The target was DNA damage-inducible protein I.

Target sequence: MKIELTIDRMKKLPDGALPALESELLKRLSKQFDDCQLTIKRASNDGLTVFGGDKKEVEHILQETWESADEWFY

Starting minibinder sequence: SEKLIEIARELGVEVSENESPKEIIEKIVKKIEEGEYNSRLYRRALNRLAVYVAKRSGKFLDFQGAFLAAPDEKERIKEIIEFIKELLQ

Folding the sequences together gives this model.
């Protein structure tokens, strides 16, 4: 399964924000899916694309990740 | 609305069966603002509320961008509260 998360390049992000999200999200995805590849990149818009899997399951994991951001994003 | 009632209960916010989702959200935000954001419980509740509102408004990816953009947790909390208030308009 391959997951691409795009963040609008117009949004100014502090250093370390994307690495932190990548680390936590990949950890959660790996608990539920085997052989999961996550790519987070800057592009012209925000987006989520899932190859070889169910996008809704990935969206649910992403939502749970942000609900618990007090655990990992400080 | 079951999610909103759960969040309100965790914060000790009273809600009635006749209150709209918007009224409940406003009460939760007021409680969080009064709490000065010192508790992990309040920060967790804010995160849960923000995701709830963002999902129902179709703005979840926009919310994620705002969450990532804040320079520290204190400013992130302020930006999230503003985001929720704007979506309630």
């Amino acid at each position: 399964m391959k997951i691409e998360l795009t963040i609008d390049r117009m949004k100014k992000l502090p250093d370390g924000a994307l690495p932190a999200l990548e680390s936590e999200l990949l950890k959660r995805l790996s608990k539920q899916f085997d052989d999961c590849q996550l790519t987070i990149k800057r592009a012209s818009n925000d987006g989520l694309t899932v190859f070889g899997g169910d996008k809704k399951e990935v969206e649910h994991i992403l939502q749970e990740t942000w609900e618990s951001a007090d655990e990992w994003f400080y | 609305s079951e999610k909103l009632i759960e969040i309100a209960r965790e914060l000790g916010v009273e809600v009635s069966e006749n209150e709209s989702p918007k009224e409940i959200i406003e009460k939760i935000v007021k409680k969080i603002e009064e709490g000065e954001y010192n508790s992990r419980l309040y920060r967790r509740a804010l995160n849960r509320l923000a995701v709830y509102v963002a999902k129902r408004s179709g703005k979840f990816l926009d919310f994620q961008g705002a969450f990532l953009a804040a320079p520290d947790e204190k400013e992130r909390i302020k930006e999230i509260i503003e985001f929720i208030k704007e979506l309630l308009q």

All structures and outcomes here were computed rather than measured, and every verdict on binding came from a predicted interface score.

The first design, R40A/R44N/L68I, was far inferior by the score to the parent sequence, meaning the best one so far, and was discarded. Binder Arg40 and Arg44 had formed salt bridges with target Asp70, with Arg44 also pairing with Glu71. Binder Leu68 had sat in a hydrophobic pocket formed by target Ile7, Ala17, Leu18, Leu21, Trp66 and Phe73. The variant could not be placed reliably, so lost charge and altered branching both remained suspects.

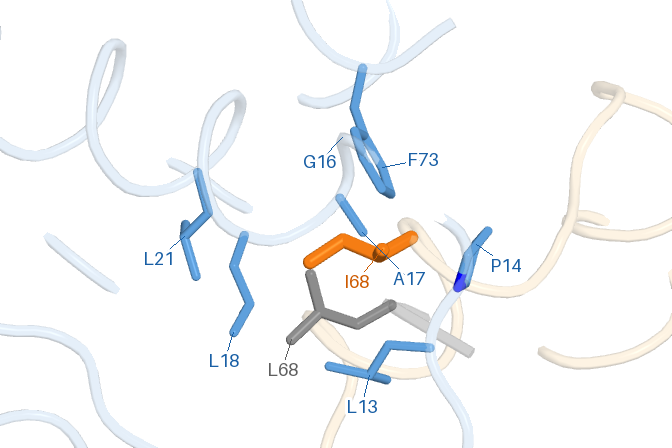
L68I is overlaid on the parent's pose near target Ala17, Leu18, Leu21 and Phe73, with the old side chain gray, the new one orange and target residues blue. The close-ups each come from a single predicted structure, whose polar contacts are dashed; the text follows the consensus of the predictions, so the two can differ.

R44L/L68F/A70S was also far inferior. Binder Leu44 only grazed the target's acidic patch, and Arg40 lost its salt bridge to target Asp70, although binder Arg43 picked one up. The larger Phe68 reached target Leu13 but gave up Ala17 and Leu18, suggesting a poorer fit in the pocket. Binder Ser70, like the alanine before it, made only glancing contact.

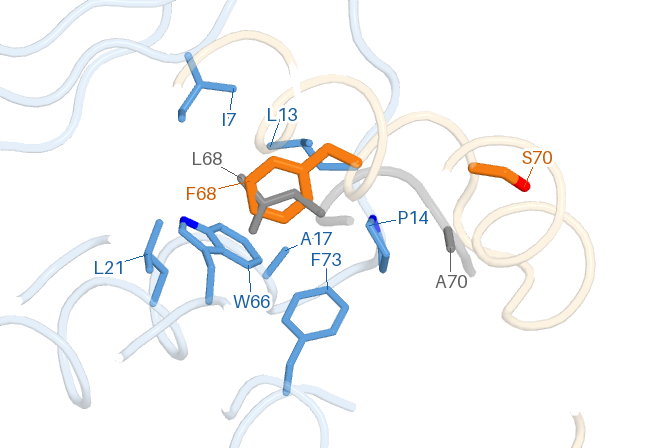
L68F and A70S are shown with target Ile7, Leu13, Pro14, Trp66 and Phe73.

By the score, N47F/A69I/R76Y was greatly inferior. Binder Asn47 had rested against target Glu67, binder Ala69 had brushed the target's loop at Lys12 to Pro14, and binder Arg76 had hydrogen-bonded to the backbone of target Phe73. Added bulk or the loss of that arginine might have been responsible, but no dependable pose emerged to settle it.

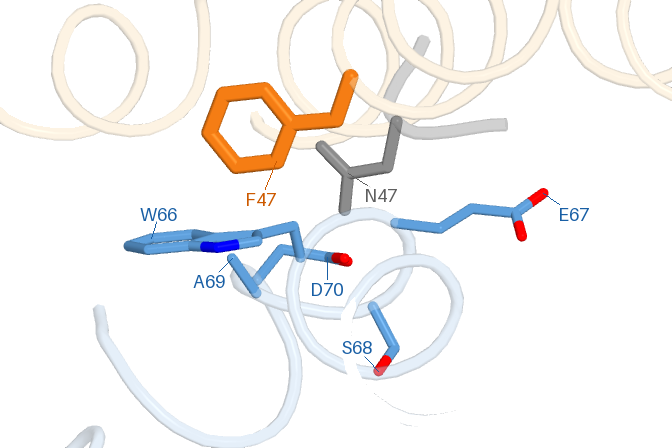
N47F is shown beside target Trp66, Glu67 and Asp70.

R40M/R44Q/R48K, all on the binder's third helix, gave an inferior design. Lys48 preserved the contact with target Glu67. Gln44 still lay against target Asp70 and Met40 just reached it, but neither neutral side chain could form a salt bridge, and binder Arg76 lost its hydrogen bond as well. Touching the acidic patch seemed a poor substitute for complementing its charge.

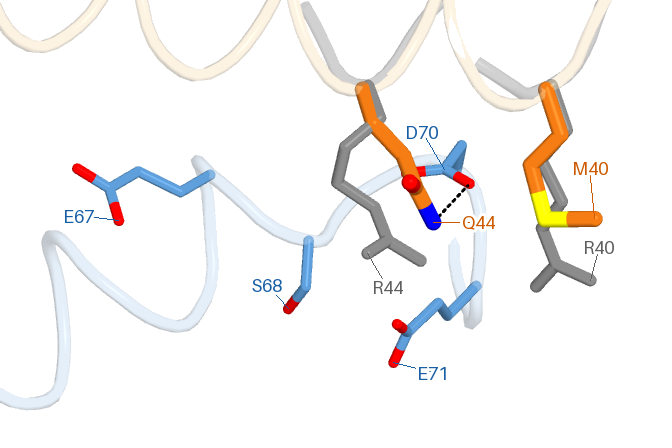
R44Q and R40M are shown with target Glu67, Ser68, Asp70 and Glu71.

With R44L/F63Q/R76Q, the result was far inferior to the parent sequence. The swaps removed Arg44's pairing with target Asp70 and Glu71, an aromatic ring beside target Trp66, and the arginine that had reached target Phe73. The modelled placement was too uncertain to apportion blame.

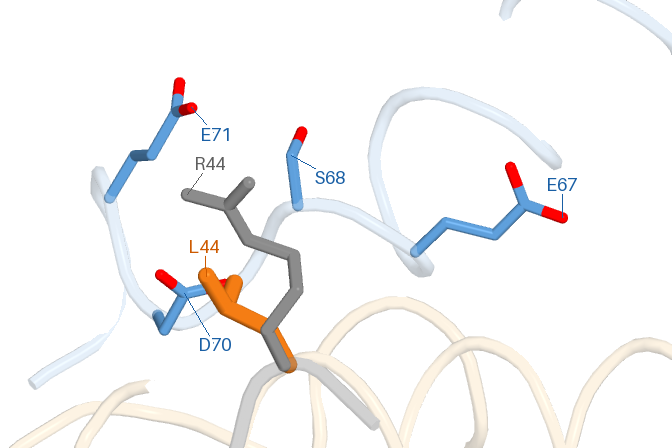
R44L is superimposed on the parent's pose near target Asp70 and Glu71.

V51T/K55L/R56E proved inferior by the score. Threonine resembles valine in shape but has a hydroxyl in place of a methyl, and binder Thr51 kept target Gln63 and Glu67 while losing Trp66. Binder Leu55 still touched target Gln63 but lacked lysine's hydrogen bond, and position 56 had no lasting contact in either form. Losing nonpolar contact with the tryptophan was one plausible cost.

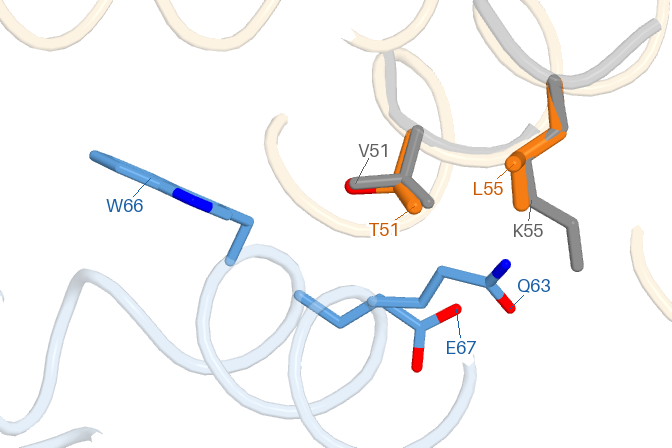
V51T and K55L are shown against target Gln63, Trp66 and Glu67.

G65R/P71G/E73N was superior by the score and became the parent sequence. On the fourth helix, Gly65 had scarcely reached the target, whereas Arg65 lay against target Lys11 and formed salt bridges with Asp8 and Asp46. Binder Gly71 lost a faint contact with target Pro14, and Asn73 gained one with target Tyr74. Elsewhere on the binder, Ala69 settled against target Lys11 and Arg76 lost its hydrogen bond. Engaging a second acidic patch was the likeliest source of the gain, although G65R was never tested alone.

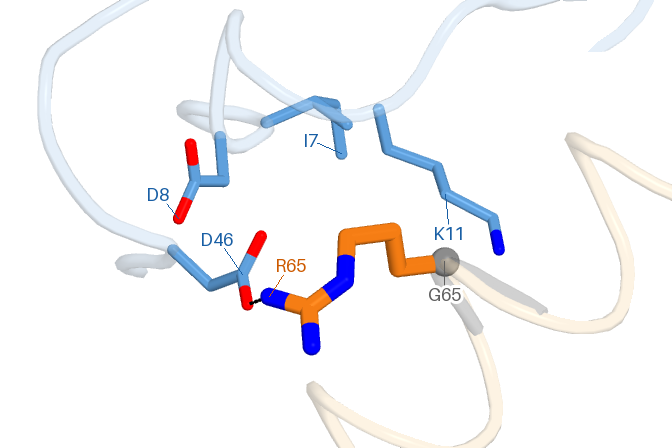
G65R is shown with target Ile7, Asp8, Lys11 and Asp46.

Against this new parent sequence, N47L/R48K/L68A was far inferior. Binder Asn47 and Arg48 had both leaned on target Glu67, while Leu68 had occupied the hydrophobic pocket. Alanine would be expected to leave much of that pocket empty, but there was no trustworthy pose in which to check this.

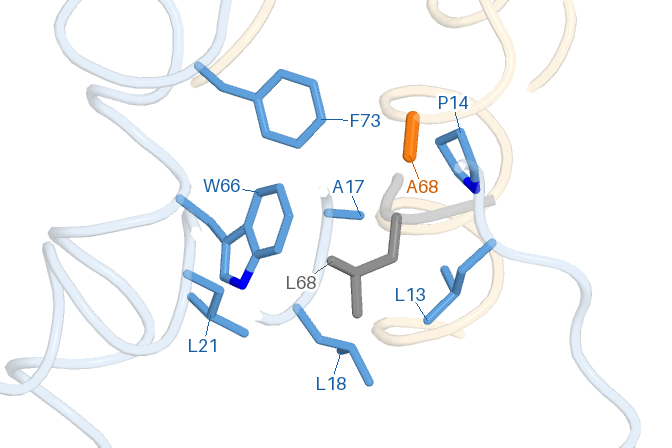
L68A is shown among target Ala17, Leu18, Leu21, Trp66 and Phe73.

R40D/Q64S/L68I came out inferior by a wide margin. The complex was not modelled with confidence, leaving only chemical arguments. Binder Asp40 would put a negative charge beside target Asp70. Serine was probably too short to replace Gln64, which had touched target Leu5 and hydrogen-bonded to Trp66. Isoleucine, branching closer to the backbone than leucine, might also have fitted the pocket badly.

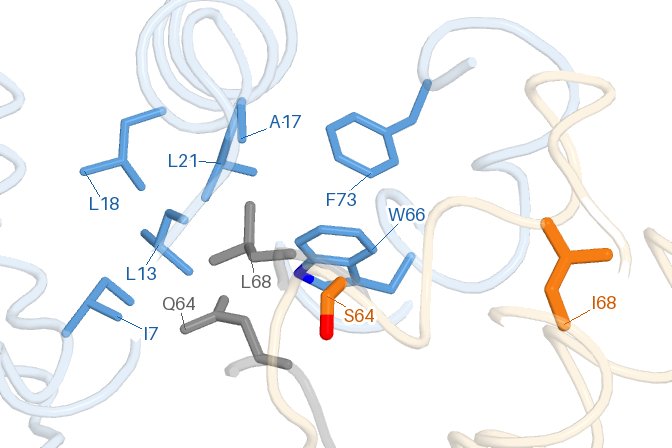
L68I and Q64S are overlaid on the parent's pose with target Ile7, Leu21, Trp66 and Phe73.

The design K3N/R65Y/F67I was much inferior by the score. Binder Lys3 had paired with target Glu67, Arg65 had paired with target Asp8 and Asp46, and Phe67 had nestled against target Trp66, Ala69 and Phe73. None of the replacements held a consistent contact. The binder also shifted, separating its Val51, Phe60 and Gln64 from target Trp66, Leu62 and Leu5, respectively, so the damage extended beyond the swapped sites.

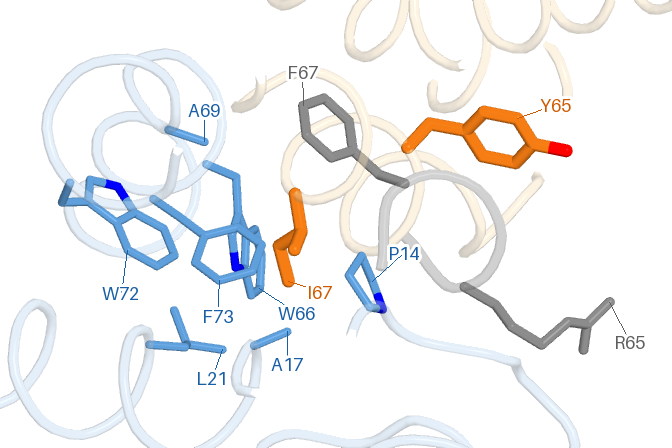
R65Y and F67I are shown near target Trp66, Ala69 and Phe73, with the old binder superimposed on the new pose.

R40K/F60K/R65W was likewise far inferior, and its position on the target was unresolved. Lys40 retained a positive charge, but Trp65 could not reproduce arginine's salt bridges. Binder Phe60 had covered target Leu62, Gln63 and Trp66, a largely nonpolar setting that probably suited lysine poorly.

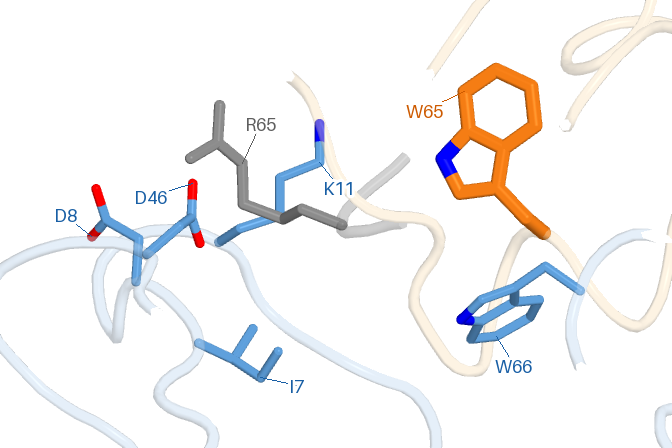
R65W is laid over the parent's pose near target Asp8, Lys11 and Asp46.

For L61M/L68F/R76L, the verdict was again far inferior. Binder Phe68 lost the pocket and lay against target Leu13 and Pro14, while Leu76 met that same loop instead of target Phe73. Met61 kept target Gly47 but lost Asp46. Some new contacts appeared elsewhere, yet binder Arg48 and Val51 parted from target Glu67 and Trp66, respectively. Neither design containing Phe68 reproduced leucine's contacts, suggesting that the ring was too bulky for the pocket.

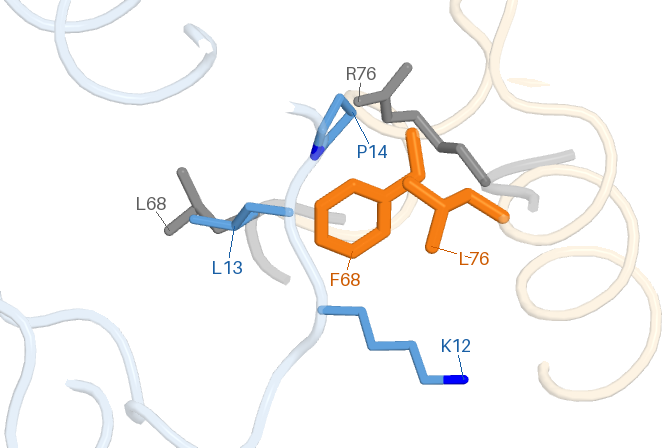
L68F and R76L are shown by target Lys12, Leu13 and Pro14, with the old binder overlaid on the new pose.

R40L/N47Q/V51I was greatly inferior to the parent sequence. Leu40 removed a charged partner for target Asp70. The other swaps each added a carbon where the binder already met the target's helix, at Glu67 for position 47 and at Gln63, Trp66 and Glu67 for position 51. Crowding might have compounded the lost charge, though the prediction gave no reliable arrangement to inspect.

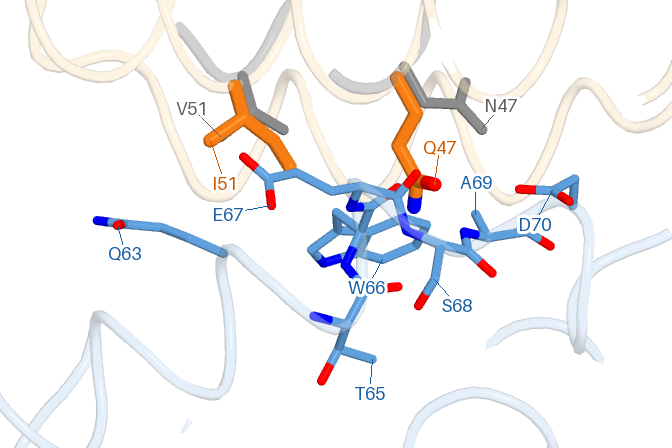
N47Q and V51I are placed on the parent's pose beside target Gln63, Trp66 and Glu67.

The score rated R40Q/R44A/N47A far inferior. Both binder arginines facing target Asp70 were gone, along with the asparagine beside target Glu67, and no convincing pose was found. As in the earlier designs that neutralized both arginines, the result pointed to a need for positive charge here.

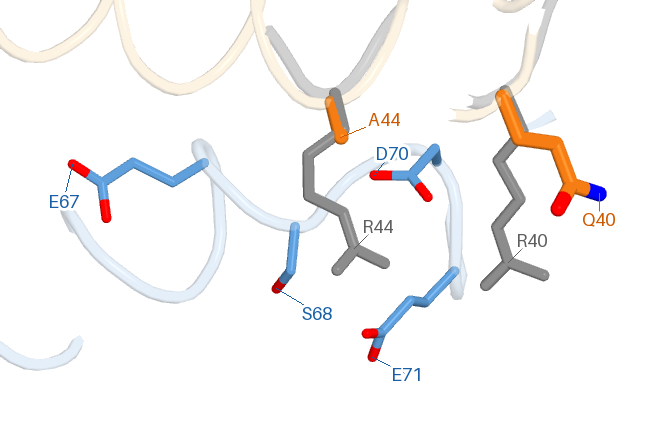
R44A and R40Q are overlaid on the parent's pose with target Glu67, Asp70 and Glu71.

R40Q/L61I/R76A, too, was inferior by a large margin. Binder Arg44 remained, but Arg40's charge was removed, the leucine beside target Asp46 and Gly47 was reshaped, and the side chain touching target Phe73 was cut short. The new contacts could not be determined, but keeping Arg44 evidently did not offset these changes.

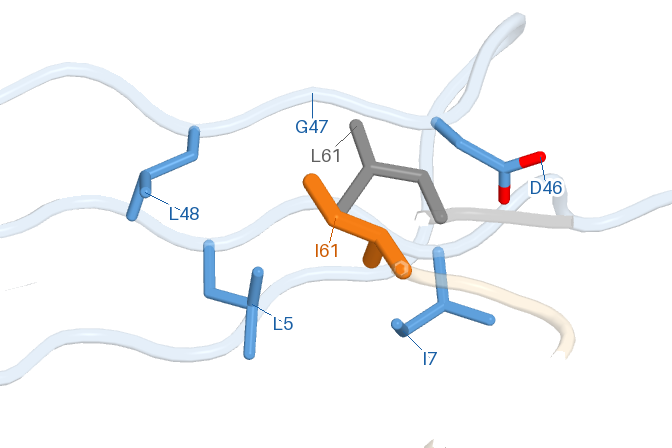
L61I is superimposed on the parent's pose near target Asp46, Gly47 and Leu48.

K3R/L61Y/F63Y was comparable by the score and was not carried forward. Binder Arg3 maintained the salt bridge to target Glu67. Tyr61 kept target Asp46 and Gly47 and added Leu48, while Tyr63 lost phenylalanine's contact with target Trp66. The gain and loss might have cancelled, or each might have mattered little.

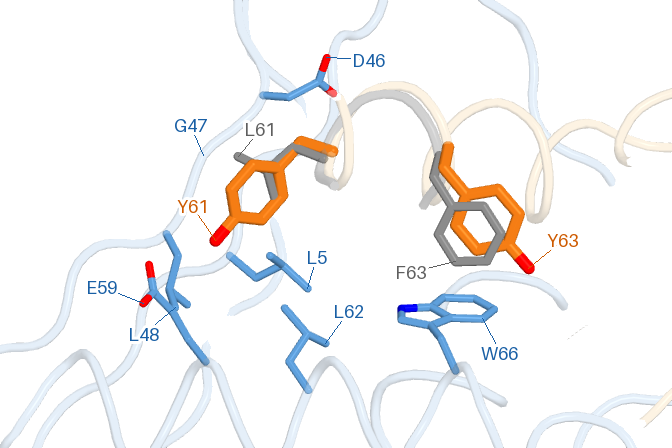
L61Y and F63Y are shown with target Asp46, Gly47, Leu48 and Trp66.

E2K/K55V/I77V proved superior, and all three swaps entered the parent sequence. Binder Val55 stayed against target Gln63 without lysine's hydrogen bond, while positions 2 and 77 had no persistent target contact before or after. Binder Arg65 even lost its salt bridge to target Asp8. The contacts therefore did not explain the gain, though they suggested that the hydrogen bond at position 55 was dispensable.

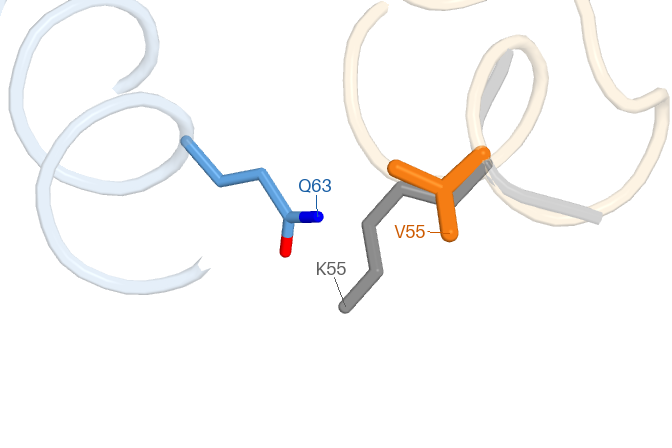
K55V is shown beside target Gln63.

E19Q/Y37P/N38L was superior by the score to that parent sequence and was kept. All three positions lay in binder loops, and neither the old nor the new residues steadily touched the target. An effect on the binder's own fold, such as proline stiffening a loop, was conceivable, but the contacts offered no explanation.

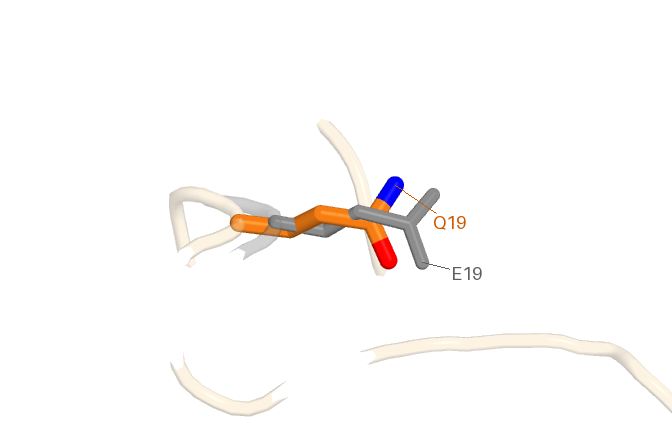
E19Q is shown with no target residue near enough to draw.

That design was the best overall, combining G65R/P71G/E73N, E2K/K55V/I77V and E19Q/Y37P/N38L. It was far superior to the start by the score, and its interface was predicted with confidence.

Final sequence: SKKLIEIARELGVEVSENQSPKEIIEKIVKKIEEGEPLSRLYRRALNRLAVYVAVRSGKFLDFQRAFLAAGDNKERVKEIIEFIKELLQ

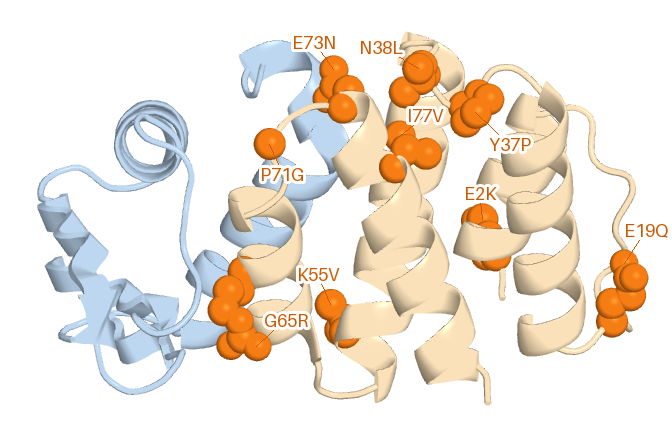
The whole final complex is shown with the target pale blue, the binder pale orange and side chains that differ from the start as orange spheres.

The predictions favored a binder with a closely fitted hydrophobic centre flanked by positive charges. At the centre, binder Leu68 filled the pocket, while Val51, Phe60, Phe63 and Phe67 gathered around target Trp66 and binder Gln64 hydrogen-bonded to it. On the flanks, binder Arg40 and Arg44 served the target's Asp70 and Glu71 patch, binder Arg65 paired with target Asp46, and either lysine or arginine at position 3 paired with target Glu67. Binder Asn47 and Arg48 also rested on that glutamate, and binder Arg76 lay against target Phe73. There appeared to be more freedom at position 55, which accepted valine, and at positions 61 and 63, which together tolerated tyrosine.

The predictions disfavored designs that neutralized or reversed the charge facing the acidic patches, changed the size or branching of Leu68, replaced Phe67 with isoleucine, or put polar side chains at positions 51 and 60. Because the swaps always came in groups, each of these preferences remained an inference, with the most repeated support for keeping Arg40, Arg44 and Leu68.